# Reading a minibinder interface on a ferric uptake regulation protein

## The starting design

The starting design is a 90-residue minibinder that lays two helices against the ferric uptake regulation protein of Odoribacteraceae. The target sequence shown may be only one domain of that protein.

Target: MPNEMEKVKTVKDIFTAYMQEKGLRKTSERYAILEEIYIHPGHFNVESLFEAMLRKNYRVSLATVYNTLQLLLDCNLIVKHRFENNMSLFEPTYDITPHEHLVCLHCGKVEELTDIHIDEAIESVKDKCGFSVHHHLLYIYGLCKECQKSH

Starting design: GNTVAVRPNLDPNDVDIIVDGRTATVSRGDLRRFLAFYDRRKREAGPSVADDDFRASLQWVLKLNGIHVPIDPDLDVDRGVRLSREVLAQ

All structures and effects on binding described here come from computational prediction, not from experiments.

On the binder's helix 1, F37 sits among target residues E47, F50, E51 and L62, and R41 lies against target F50. Binder R33 and R40 form salt bridges with target E47 and E51, respectively, while binder D30 and F34 touch target M87.

On helix 2, binder D53 meets target L62, and binder A56, S57 and W60 gather around target Y66. W60 also reaches target L69, Q70 and F90, while binder V61 touches target M87 and binder K63 touches target Q70. Each mutant below carries one mutation in the binder, made in the best design so far and compared with it.

## Helix 2 and a loop outside the interface

The first mutation is S57V, on helix 2, where serine rests against target Y66 and makes a hydrogen bond to it. The mutant is predicted to underperform the starting design, so serine stays. Valine still touches Y66, and binder L64 picks up a contact with target K80, but the hydrogen bond is gone. Valine has no polar group on its side chain, and nonpolar contact probably does not make up for the lost bond.

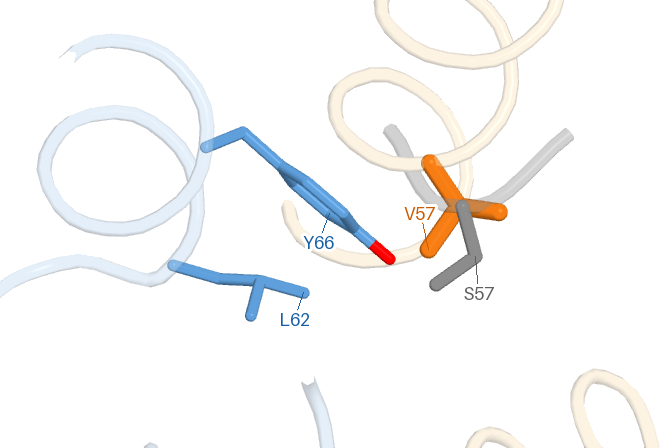
S57V beside target L62 and Y66, with the old side chain in gray, the new one in orange and target residues in blue. In every panel, a dashed line is a polar contact in that particular model; some don't hold up in repeat predictions, and the text doesn't count them.

L10P changes a loop leucine that has no lasting contact with the target. The predicted outcome is a gain in binding, and this mutant becomes the best design so far. Proline makes no lasting contact either, so the contacts at this position do not explain the gain. Its ring restricts the backbone, and one possibility is that it steadies the loop in a useful shape.

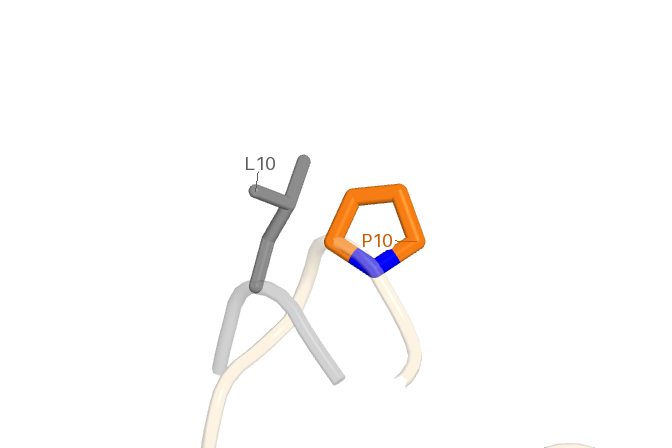
L10P in its binder loop, with no target residue near enough to be drawn.

L64M returns to helix 2, where leucine now lies against target K80 and N86. When it is introduced into the best design so far, predicted binding holds steady, and leucine is retained. Methionine keeps the contact with K80 and trades N86 for target L73. One nonpolar side chain seems to serve about as well as the other on this partly polar surface.

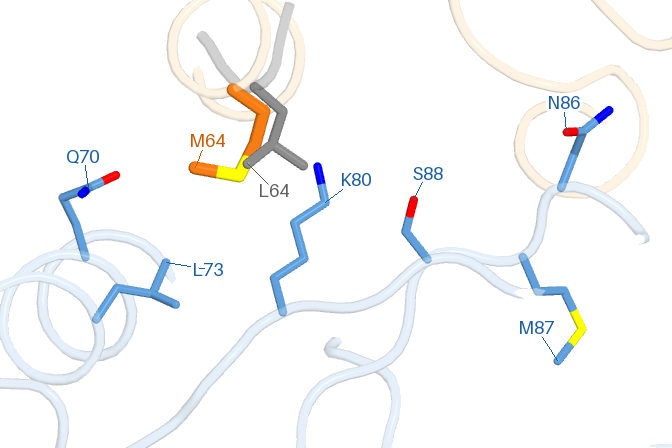
L64M with target Q70, L73, K80, N86, M87 and S88.

L64Q replaces the same leucine, the one touching target K80 and N86, with a polar amide. This mutant is predicted to outperform the best design so far, and Q64 is carried forward alongside P10. Glutamine gives up the leucine's contacts and forms a hydrogen bond with target Q70. Methionine has a similar reach and brings no gain, so the likely advantage is the amide, which can pair with the amide of Q70.

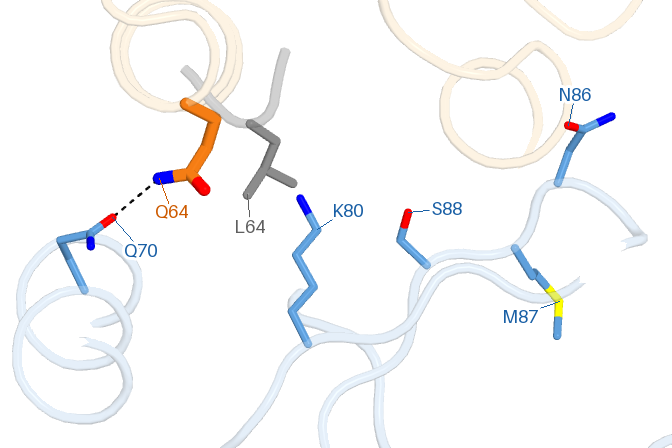
L64Q with target Q70, K80, N86, M87 and S88.

S57N revisits the serine that touches target Y66 and shares a hydrogen bond with it. The computed outcome is a gain in binding, so N57 joins P10 and Q64 in the best design so far. Asparagine keeps both the contact and the bond. Because the partner and the kinds of interaction are unchanged, the reason is uncertain, though the longer side chain may meet the tyrosine at a better distance or angle.

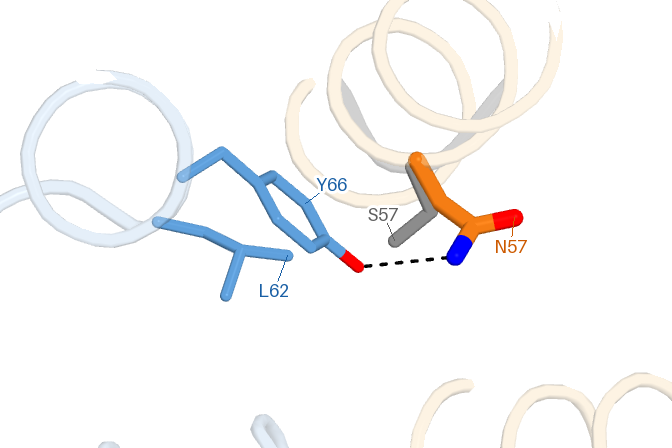
S57N with target L62 and Y66.

N57V puts valine in place of that asparagine, which lies against target Y66 and is hydrogen bonded to it. With this mutation, predicted binding declines sharply, and asparagine stays. Valine again touches the tyrosine without bonding to it. Elsewhere, binder D30 loses its contact with target S88, and binder E44 comes close to target E51, bringing like charges together.

These shifts may add to the cost, but the pattern at position 57 is consistent. Serine and asparagine both bond to Y66, and replacing either with valine is unfavorable, which suggests that the hydrogen bond matters. Valine's branching close to the backbone also tends to suit helices poorly.

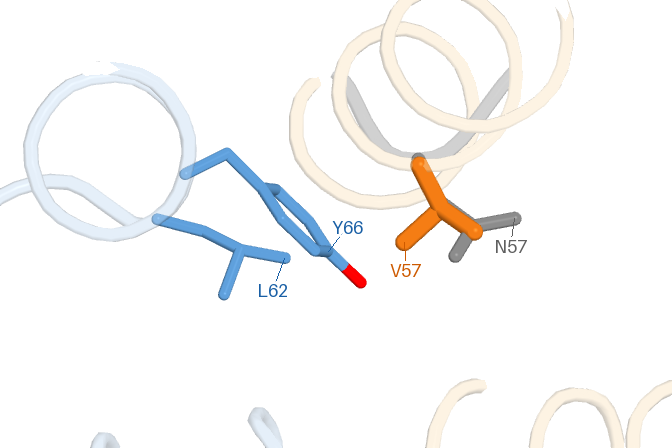
N57V with target L62 and Y66.

## Around target E47, F50, E51 and L62

R40K, on helix 1, changes the arginine that forms a salt bridge with target E51. The mutant is predicted to match the best design so far, which keeps its arginine. Lysine forms the same salt bridge. Both side chains are long, flexible and positively charged, and that shared character appears to be enough here.

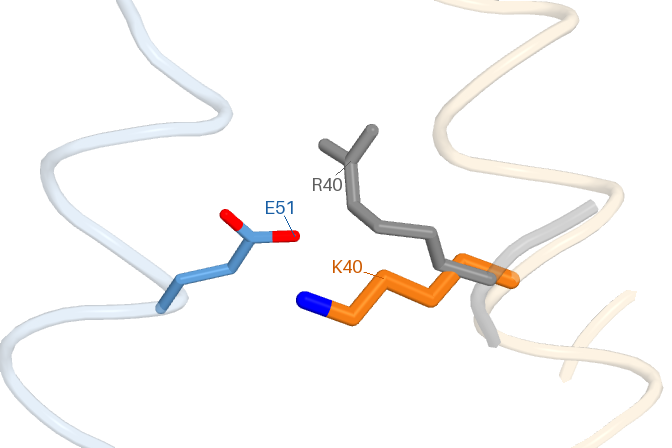
R40K with target E51.

R41Y alters the neighboring arginine, which rests against target F50. The modelled outcome is a loss of binding, and the mutation is set aside. Tyrosine still touches F50, so a missing contact does not account for the loss. Pairing two aromatic rings can be favorable, but this large, rigid side chain may fit the space less well than a flexible arginine.

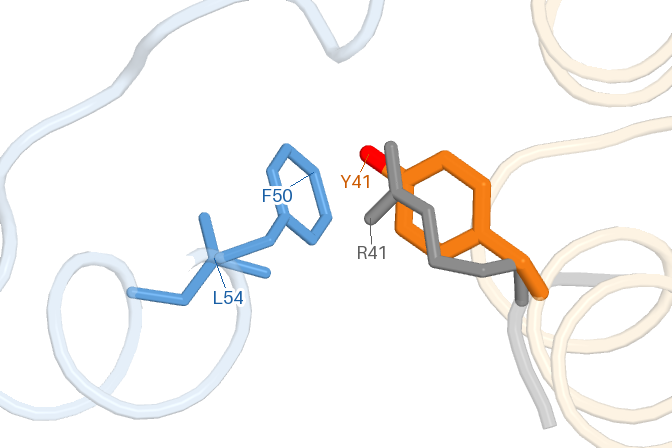
R41Y with target F50 and L54.

D53N, on helix 2, replaces an aspartate that touches target L62 with its uncharged counterpart. When it enters the best design so far, predicted binding falls steeply, so aspartate is retained. The binder adopts a different pose, in which N53 has no lasting contact with the target. A contact with leucine does not explain why a negative charge should matter. The aspartate may help organize the binder itself, perhaps through interactions with its positive residues, but that is conjecture.

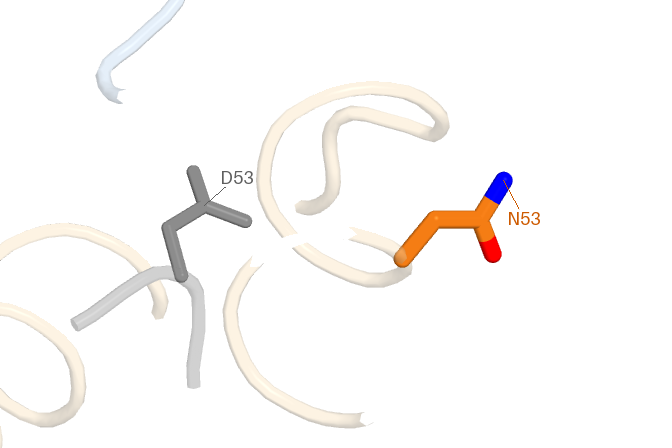
D53N, with the earlier binder superimposed on the mutant's pose and no target residue near enough to be drawn.

F37I changes the helix 1 phenylalanine that nestles among target E47, F50, E51 and L62. This mutant is expected to underperform the best design so far, and phenylalanine stays. Isoleucine keeps E47, F50 and E51 but no longer reaches L62, which binder F34 now touches. Binder D30 also loses its contact with target S88, and binder R33 its contact with target N45. The smaller side chain probably fills the site less completely, letting the helix settle a little differently.

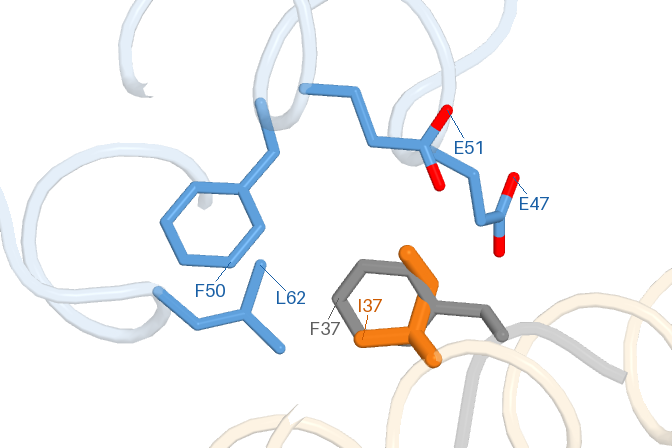
F37I with target E47, F50, E51 and L62.

R40H returns to the arginine paired with target E51. Its predicted outcome is a loss of binding, so it is not carried forward. Histidine only grazes E51, and the salt bridge disappears. It is shorter than arginine or lysine and mostly uncharged at neutral pH. Together with the lysine mutant, this suggests that position 40 needs a positive charge with enough reach.

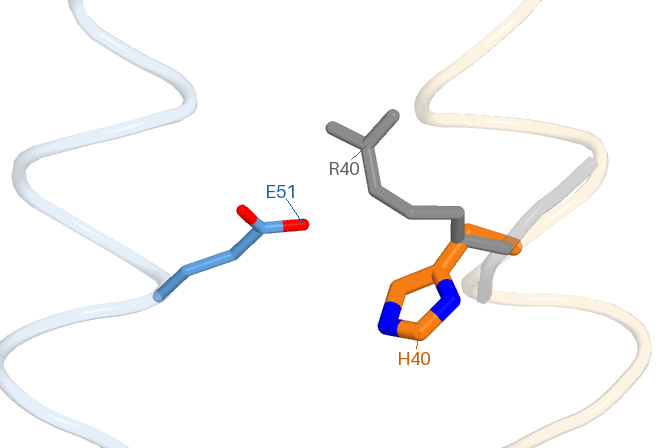
R40H with target E51.

R33K changes another helix 1 arginine. In the best design so far, R33 lies against target N45 and E47, forms a salt bridge with E47 and makes a hydrogen bond to the backbone of target S88. When lysine is introduced, predicted binding declines sharply, and arginine is kept.

The mutant cannot be placed reliably on the target, so there are no new contacts to interpret. Arginine's broad guanidinium group can engage several partners at once, and lysine's single amino group may be unable to serve both E47 and the S88 backbone. That would explain why the same exchange is tolerated at position 40, where E51 is the only partner.

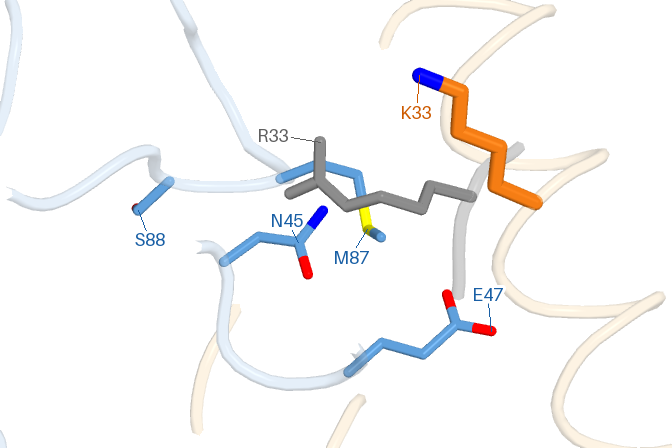
R33K with target N45, E47, M87 and S88.

R41H places histidine where arginine rests against target F50. The mutant is predicted to match the best design so far, and arginine remains. Histidine preserves the contact with F50, which suggests that a full positive charge is not essential here. All three residues tried at this position touch F50, so the contacts alone do not separate them, though histidine may be easier to accommodate than the larger tyrosine.

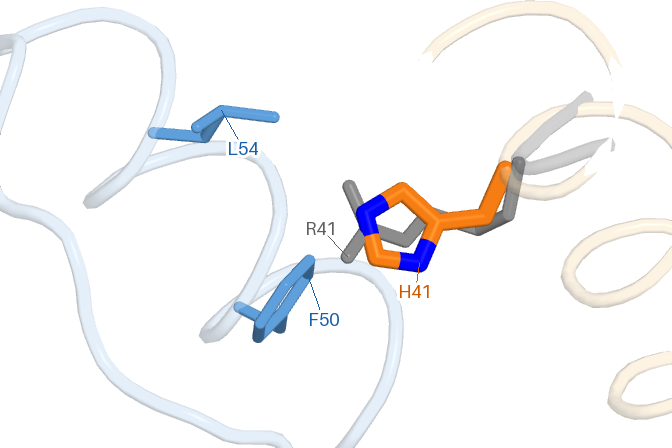
R41H with target F50 and L54.

## Helix 2 beside target Y66 and Q70

W60F shrinks the tryptophan that now lies against target Y66, Q70 and F90. The computed outcome is no real change in binding, and tryptophan stays. Phenylalanine loses Q70 but keeps Y66 and F90. Contact with these aromatic partners is probably the main contribution of position 60, and the smaller ring seems able to supply it.

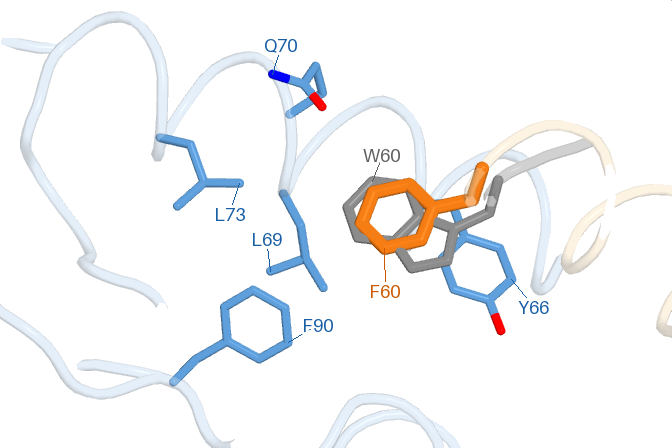
W60F with target Y66, L69, Q70, L73 and F90.

K63W puts a bulky aromatic side chain in place of the lysine that touches target Q70. With this mutation in the best design so far, predicted binding drops steeply, and lysine is retained. No dependable arrangement of the complex emerges, so the cause is unclear. Tryptophan may crowd the area around Q70, where binder W60 and Q64 already sit, or the lysine's charge may be missed.

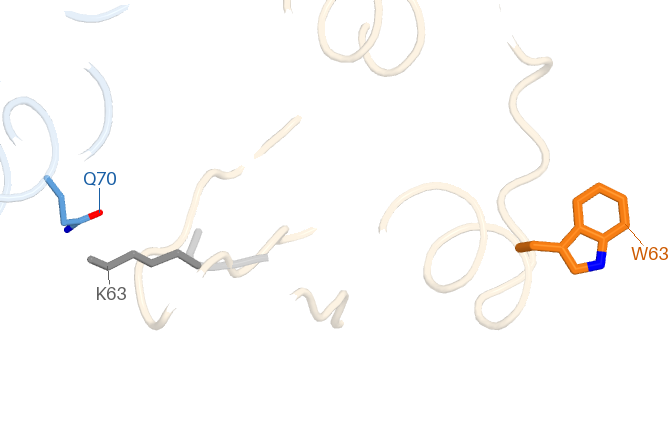
K63W with target Q70, shown with the mutant superimposed on the earlier design's pose.

## The interface as a whole

The best design overall carries L10P, S57N and L64Q. It is predicted to bind far better than the starting design, and its interface is modelled with confidence.

Final design: GNTVAVRPNPDPNDVDIIVDGRTATVSRGDLRRFLAFYDRRKREAGPSVADDDFRANLQWVLKQNGIHVPIDPDLDVDRGVRLSREVLAQ

The two helices keep most of their original partners, although the contacts with target M87 are no longer among them. Binder D30 now makes hydrogen bonds with target S88 and the backbone of target N86. Beyond the helices, binder N13 and S27 meet target N86, and binder D14 forms a salt bridge with target R82. None of these binder residues is mutated, and their new contacts cannot be assigned to any one mutation.

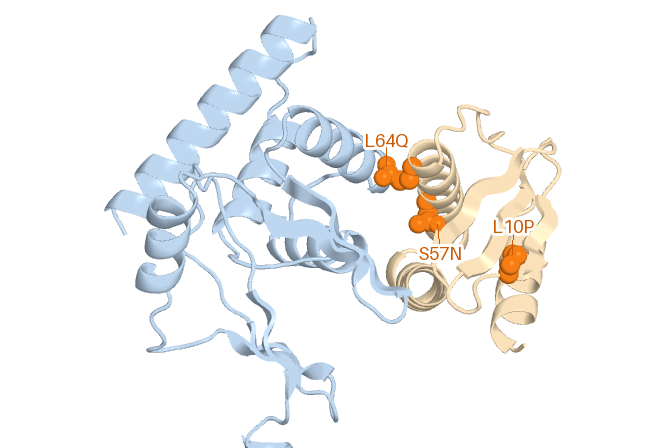
The whole final complex, with the target in pale blue, the binder in pale orange and the side chains that differ from the start as orange spheres.

On binder helix 1, the predictions favor arginine at position 33, linking target E47 to the S88 backbone, and phenylalanine at 37, filling the site by target F50 and L62. They favor a long, positive side chain at 40 for target E51, whether arginine or lysine, and either arginine or histidine at 41 against target F50.

On helix 2, they favor aspartate at 53, asparagine at 57 for a hydrogen bond to target Y66, and an aromatic ring at 60 against target Y66 and F90. Beside target Q70, they favor lysine at 63 and a hydrogen-bonding glutamine at 64. Proline at loop position 10 also helps in the predictions, without any lasting contact.

The same predictions argue against lysine at 33, isoleucine at 37, histidine at 40, tyrosine at 41, asparagine at 53, valine at 57 and tryptophan at 63. Overall, they favor a binder that keeps its aromatic contacts and surrounds them with well-placed polar partners, and they give no reward for adding nonpolar bulk at the positions tried.